# Editing a nanobody against ribosomal protein uL24

The target was bacterial uL24, a protein of the large ribosomal subunit. The site lay mostly on its strands and loops, where hydrophobic side chains sat among lysines and glutamates.

Target sequence: MYKRVKIRKGDTVKVIAGGNKGKTGTVMQVLRKDDRVLVENVNMVTKHVKPSPANPQGGIEKKEAPIHISNVMVVDASGNATRIGRRRGDDGKLVRYSKKSDQSLN

Starting nanobody (VHH, 117 residues): QVQLVESGGGLVQAGGSLRLSCAASGITSDDFSLAWYRQDPGKQRALVARIFPGGYIKYDDSVKGRFTISRDNAKNTVHLQMNSLKPEDTAVYYCNAFDHTPFRDYWGQGTQVTVSS

Computed backbone of the complex, before any changes:
């Protein structure tokens, strides 16, 4: 049984590995097919646009590239990078919680 | 074939409003984001706002509180409501669709917005 991606749009995450280690940002999109996320202003890559008749200026654009979910951790309301659990809330629906602080994450 | 068609540009007095619309066709992925960029003469295109499939929105700081981006996922249409327009908002506005795999942009032809003093 595959584990489902627990990270959601709007979560704050901290990068825990690779060249972006230590950076934090808000999840803009979860790419579930690839187990990756887009994190605002994190993992910026440069896309070069050569000048052309339709765009004589050309230019340089920076965009967030995807980060694999194994390289990030959710940051809870107390500011702790944490693993996520799931439990039944008072309404009977599953809610995510910080395993570090036991706080709910939604 | 991906096609993006902008509408809603024009001339407006400072303090006024415009609503830009863009119809996107030929996009077969559910993972693309939609955006508005603008370009002043002699400058590079700059992001104005981007809306992601799940509804996350990114704005340039200069337009926060004045511009609102929205999308209709069923119609693949993106809108930019531009309020409290300033002369410095004068630019060609371009619709953009961006696919993170294979990391590709698609562009419309642009619509002119002119804000007079």
């Amino acid at each position: 049984m595959y584990k489902r991606v627990k990270i959601r749009k709007g979560d704050t995450v901290k990068v825990i590995a690779g060249g972006n280690k230590g950076k934090t940002g808000t999840v803009m999109q979860v790419l579930r097919k690839d187990d990756r996320v887009l994190v605002e202003n994190v993992n910026m890559v440069t896309k070069h646009v050569k000048p052309s008749p339709a765009n004589p200026q050309g230019g340089i654009e920076k965009k967030e590239a995807p980060i694999h979910i194994s390289n990030v951790m959710v940051v809870d309301a107390s500011g702790n990078a944490t693993r996520i659990g799931r439990r039944r809330g008072d309404d009977g629906k599953l809610v995510r919680y910080s395993k570090k602080s036991d706080q709910s994450l939604n | 074939q991906v096609q993006l068609v902008e509408s809603g540009g024009g001339l407006v007095q400072a303090g006024g409003s415009l609503r830009l619309s863009c119809a996107a066709s030929g996009i077969t992925s559910d993972d693309f984001s939609l955006a508005w960029y603008r370009q002043d003469p002699g400058k590079q295109r700059a992001l104005v706002a981007r809306i992601f499939p799940g509804g996350y929105i990114k704005y340039d700081d200069s337009v926060k509180g004045r511009f609102t981006i929205s999308r209709d996922n069923a119609k693949n249409t993106v809108h930019l409501q531009m309020n409290s327009l300033k002369p410095e908002d004068t630019a060609v506005y371009y619709c953009n669709a961006f696919d993170h795999t294979p990391f590709r942009d698609y562009w419309g032809q642009g619509t002119q917005v002119t804000v007079s003093s």

All structures and outcomes here were model predictions, so experiments might show something different. Residues are numbered sequentially along each chain, not by an antibody scheme. A script made each variant from the best design so far, called the template.

## CDR2 and CDR3 on the target's strands

With P53I and N96E, the interface was predicted to be about as stable as before, and the starting design remained the template. In CDR2, Ile53 rested against target Gln29 as the proline had. In CDR3, Glu96 formed a salt bridge with target Lys63, which Asn96 had only grazed. Hydrogen bonds to target Gln29 and Ile60 were lost elsewhere, perhaps offsetting that gain.

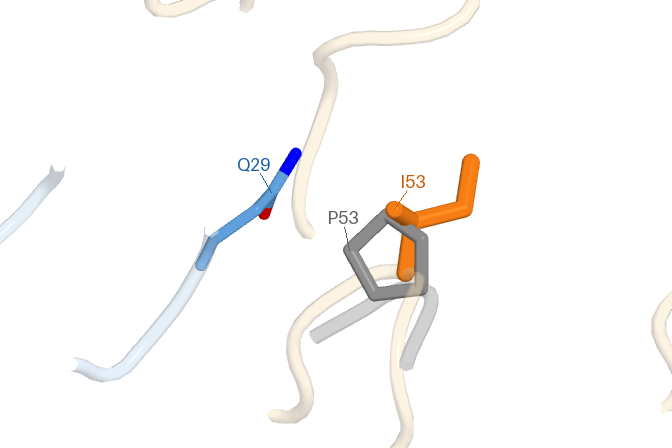
P53I beside target Gln29, with the old side chain gray, the new one orange and the target blue. Each close-up shows one of several predicted models, with close polar atoms joined by dashes; the text follows the consensus of the predictions, so the two can differ.

F52S with D105E was computed to fall far short of the template. Binder Phe52, in CDR2, had covered target Met28, Gln29 and Leu38, while Asp105, in CDR3, had formed salt bridges with target Lys47 and Lys63. Serine removed a ring and glutamate lengthened an acidic side chain, but the variant could not be placed reliably, so its contacts were unknown.

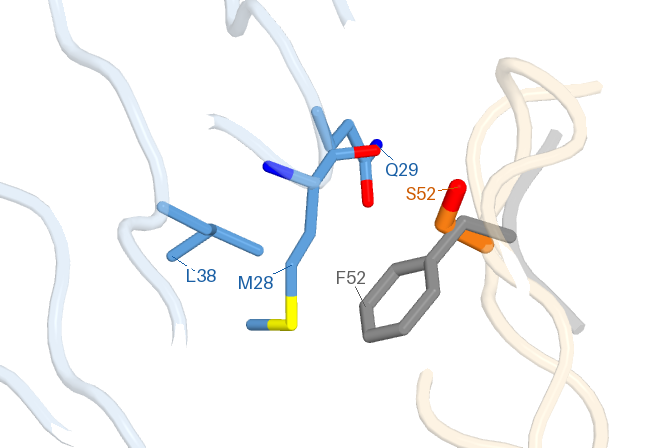
F52S laid onto the earlier design's pose, with target Met28, Gln29 and Leu38.

Predicted binding strength for the R50Y and F103Y variant was far lower than for the template. Binder Arg50, in CDR2, had sat near the like charge of target Lys63, and Phe103, in CDR3, had touched target Val45 and Ala65. No dependable binding geometry emerged. A hydroxyl may have suited that nonpolar patch poorly, or a ring may not have fitted at position 50.

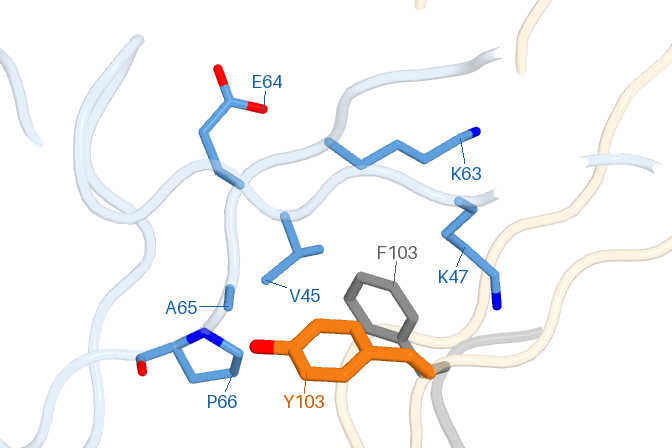
F103Y among target Val45, Lys47, Lys63, Glu64, Ala65 and Pro66.

## Around target Met28, Leu38 and Glu40

K58R with H100W was predicted to outperform the template, and both edits were carried forward. In CDR2, Lys58 had touched target Glu40 and formed a salt bridge with Glu64. Arg58, with its broader charged group, bridged to both glutamates and also lay against target Met28.

In CDR3, the larger Trp100 kept the histidine's contact with target Leu38, reached Pro66 and hydrogen-bonded to the Glu64 backbone. Framework Arg45 also engaged target Ala54 and Asn55, while binder Phe103 left target Ala65. Either edit, or both, could have supplied the gain.

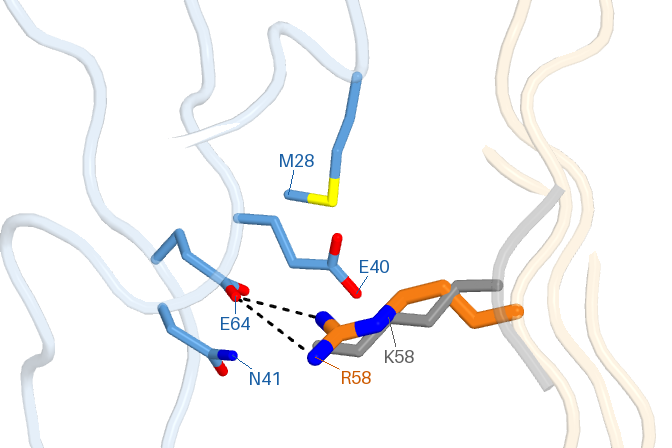
K58R with target Met28, Glu40, Asn41 and Glu64.

After Y56F, the modelled interface was less stable than that of the new template. Binder Tyr56, in CDR2, had lain against target Lys9, Thr26 and Met28 and hydrogen-bonded to Glu40. Phe56 retained only the Met28 contact, and binder Arg58 lost its own contact with that methionine. The hydroxyl probably helped position the ring as well as supplying a bond.

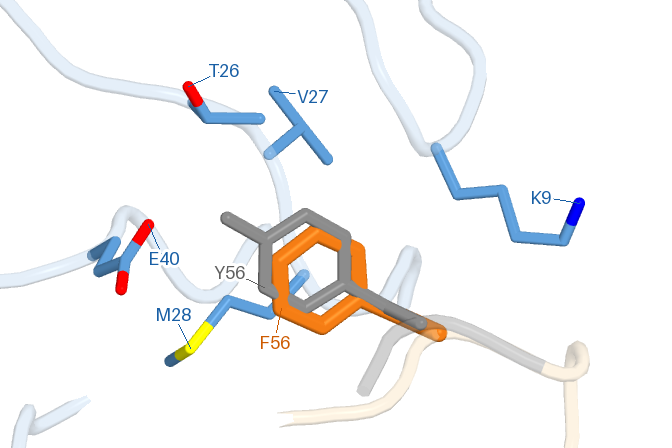
Y56F with target Lys9, Thr26, Val27, Met28 and Glu40.

F52I ranked far below the template in the predictions. Binder Phe52 had rested on target Met28 and Leu38, whereas the isoleucine variant had no trustworthy placement. Hydrophobicity alone was apparently insufficient, perhaps because a branched side chain could not reproduce the ring's flat face.

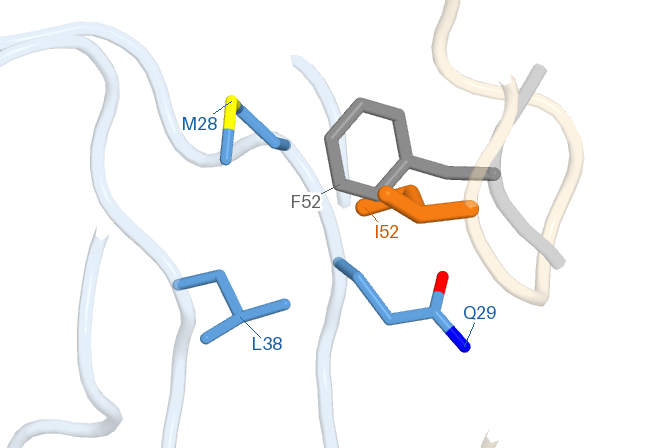
F52I beside target Met28, Gln29 and Leu38.

Binding for the G55D and R58K variant was expected to be weaker than for the template. Binder Asp55 only brushed target Lys9, as the glycine had. Binder Lys58 kept the salt bridge to target Glu64 but gave up Glu40 and Met28, and binder Phe103 lost target Val45 and Lys63. This fitted a preference for arginine at position 58, although replacing the CDR2 glycine may also have carried a cost.

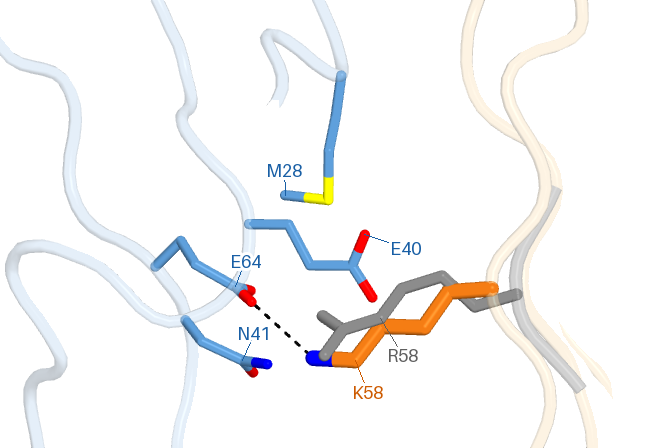
R58K with target Met28, Glu40, Asn41 and Glu64.

Y56P left the predicted interface far less stable, with no reliable arrangement of the two chains. Proline lacked both the ring that had met target Lys9, Thr26 and Met28 and the hydroxyl that had reached Glu40. Its constrained backbone may also have distorted CDR2.

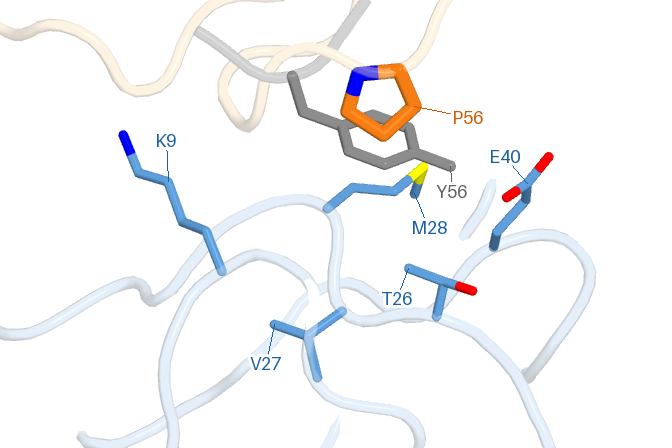
Y56P with target Lys9, Thr26, Val27, Met28 and Glu40.

F52Y was computed to underperform the template, though less severely than F52I. Binder Tyr52 stayed on target Met28 but exchanged Leu38 for Gln29, and framework Gln44 lost its hydrogen bond to the backbone of target Ile60. The ring seemed to preserve the binding geometry, while the hydroxyl may have drawn it away from the leucine.

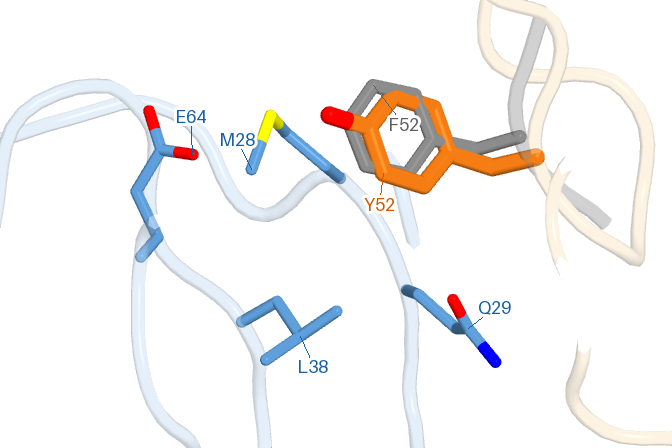
F52Y among target Met28, Gln29, Leu38 and Glu64.

## Target Lys47, Lys63 and the strand facing CDR2

Modelled binding strength with F52S and F98W was far below the template's. Binder Phe98, in CDR3, had leaned on target Lys47 and Lys63, whose long carbon chains can support a ring. Tryptophan might have crowded them, but the binder's Phe52 ring was also gone, and the complex was too uncertain to separate these effects.

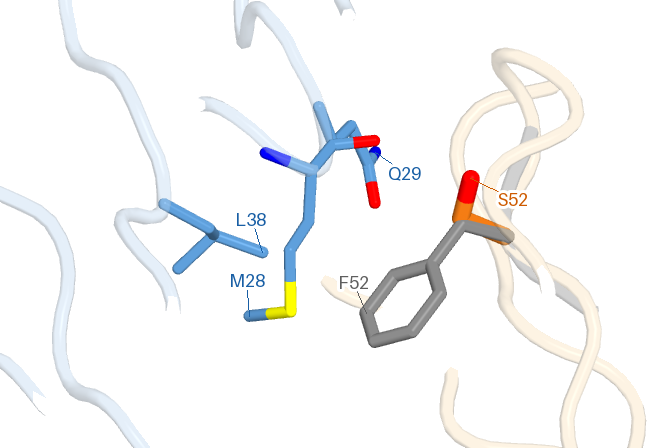
F52S in the variant with F98W, laid onto the earlier design's pose beside target Met28, Gln29 and Leu38.

The interface after P53H and D105S was predicted to be less stable. Binder His53 made a backbone hydrogen bond to target Gln29 in place of the proline's packing. Binder Asp105 had paired with target Lys47 while lying near the like charge of Glu61, and Ser105 made no lasting contact. Losing the salt bridge may have outweighed any relief from repulsion, though the histidine could have contributed.

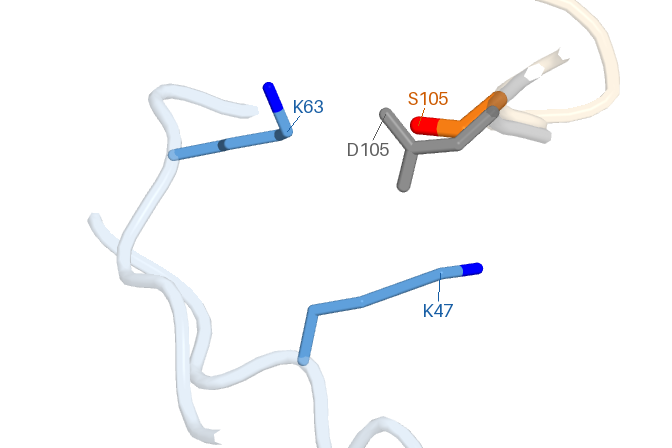
D105S near target Lys47 and Lys63.

F52S alone was predicted to trail the template by a wide margin, and gave no credible bound structure. A small polar side chain presumably left target Met28 and Leu38 uncovered. This edit could therefore have accounted for both earlier losses that included it, leaving the effects of D105E and F98W unresolved.

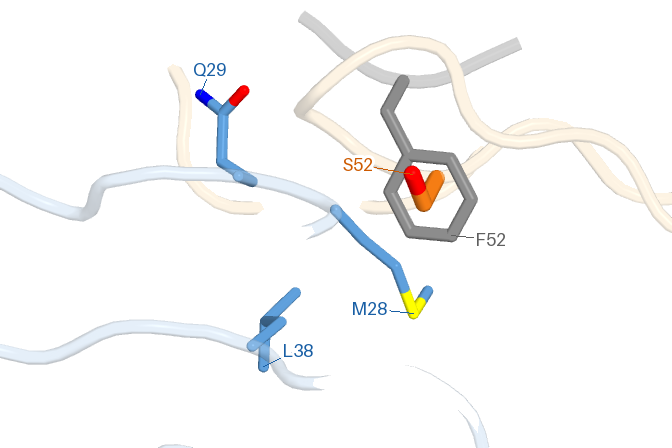
F52S with target Met28, Gln29 and Leu38.

## From target Gln29 to Asp34

Computed binding for the D31V and F98P variant was far weaker than for the template. Binder Asp31, in CDR1, had touched target Leu31, and binder Phe98 had lain across target Lys47 and Lys63. The new contacts could not be established. Proline removed an aromatic surface and may have bent CDR3, but its effect was not separated from the valine's.

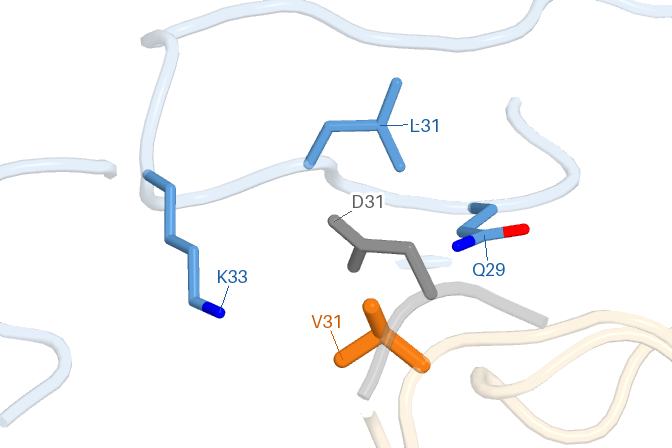
D31V laid onto the earlier design's pose, with target Gln29, Leu31 and Lys33.

D31W with P53S roughly matched the template in the predictions and was not kept. Binder Trp31 retained target Leu31 and added Asp34, while binder Ser53 hydrogen-bonded to target Gln29 instead of packing against it. The contacts did not explain why the added surface brought no net benefit.

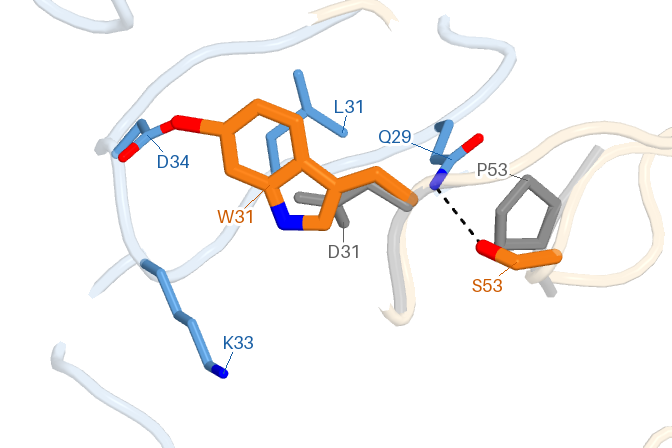
D31W and P53S with target Gln29, Leu31, Lys33 and Asp34.

Predicted binding strength for T101V was higher than for the template, and the edit was kept. In CDR3, Thr101 had scarcely reached Asp34 on the target's short helix, whereas Val101 settled against it. Binder Trp100 gained contact with target Leu31, and binder Tyr56 added packing on target Glu40. Swapping a hydroxyl for a methyl group may have seated the loop more closely, even though binder Asp31 now lay near the like charge of target Asp34.

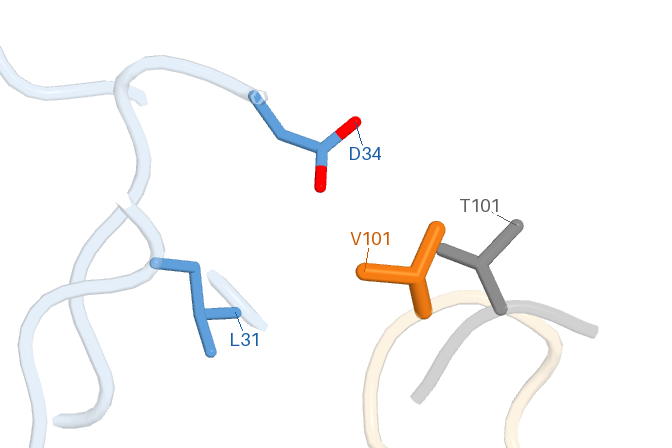
T101V beside target Leu31 and Asp34.

With P53G and G54S, the modelled interface was more stable than that of the Val101 template, and both edits were adopted. Binder Gly53 replaced the proline's packing on target Gln29 with a backbone hydrogen bond. Binder Ser54 kept Gly54's backbone bond to target Lys9, added bonds to Gln29 and the Met28 backbone, and nestled against Lys9 and Gln29.

The backbone of binder Asp30 also bonded to target Gln29, and binder Asp31 no longer sat close to target Asp34. Glycine may have freed the turn to position the serine, but neither edit was tested alone.

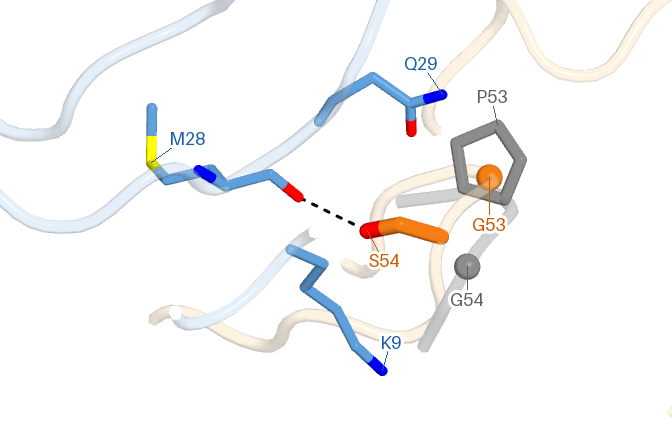
G54S and P53G with target Lys9, Met28 and Gln29.

## The whole interface

The best design carried P53G, G54S, K58R, H100W and T101V. It was predicted to bind far better than the starting nanobody, and its interface was modelled with confidence.

Final sequence: QVQLVESGGGLVQAGGSLRLSCAASGITSDDFSLAWYRQDPGKQRALVARIFGSGYIRYDDSVKGRFTISRDNAKNTVHLQMNSLKPEDTAVYYCNAFDWVPFRDYWGQGTQVTVSS

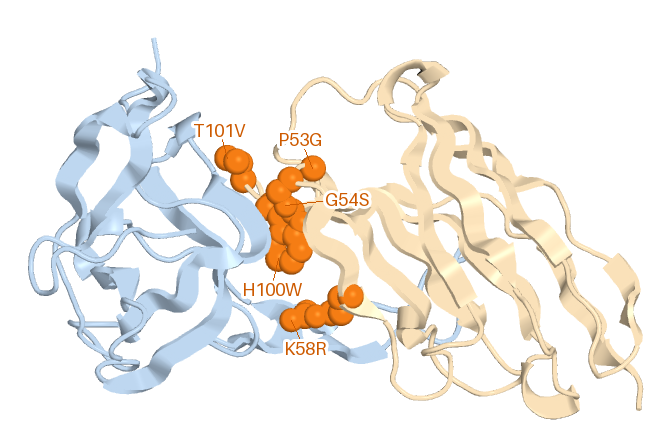
The final complex, with the target pale blue, the binder pale orange and the side chains that differ from the start as orange spheres.

The predictions most clearly favored two aromatic residues in the binder's CDR2: phenylalanine at 52 over target Met28 and Leu38, and tyrosine at 56 bonded to target Glu40. In CDR3, they preferred nonpolar valine to threonine at 101.

Other preferences emerged in pairs. Binder Arg58, spanning target Glu40 and Glu64, was favored together with the broad ring of Trp100, which ended against target Leu31, Leu38 and Lys63. The binder's small Gly53 and Ser54 were favored as a hydrogen-bonding turn beside target Gln29. Keeping binder Arg50, Gly55, Phe98, Phe103 and Asp105 looked prudent, although each was changed only alongside another edit.

Binder positions 31 and 53 tolerated quite different side chains in some pairings. The changes the predictions most directly disfavored were adding a hydroxyl at binder position 52, removing the one at 56 and, above all, losing either aromatic ring.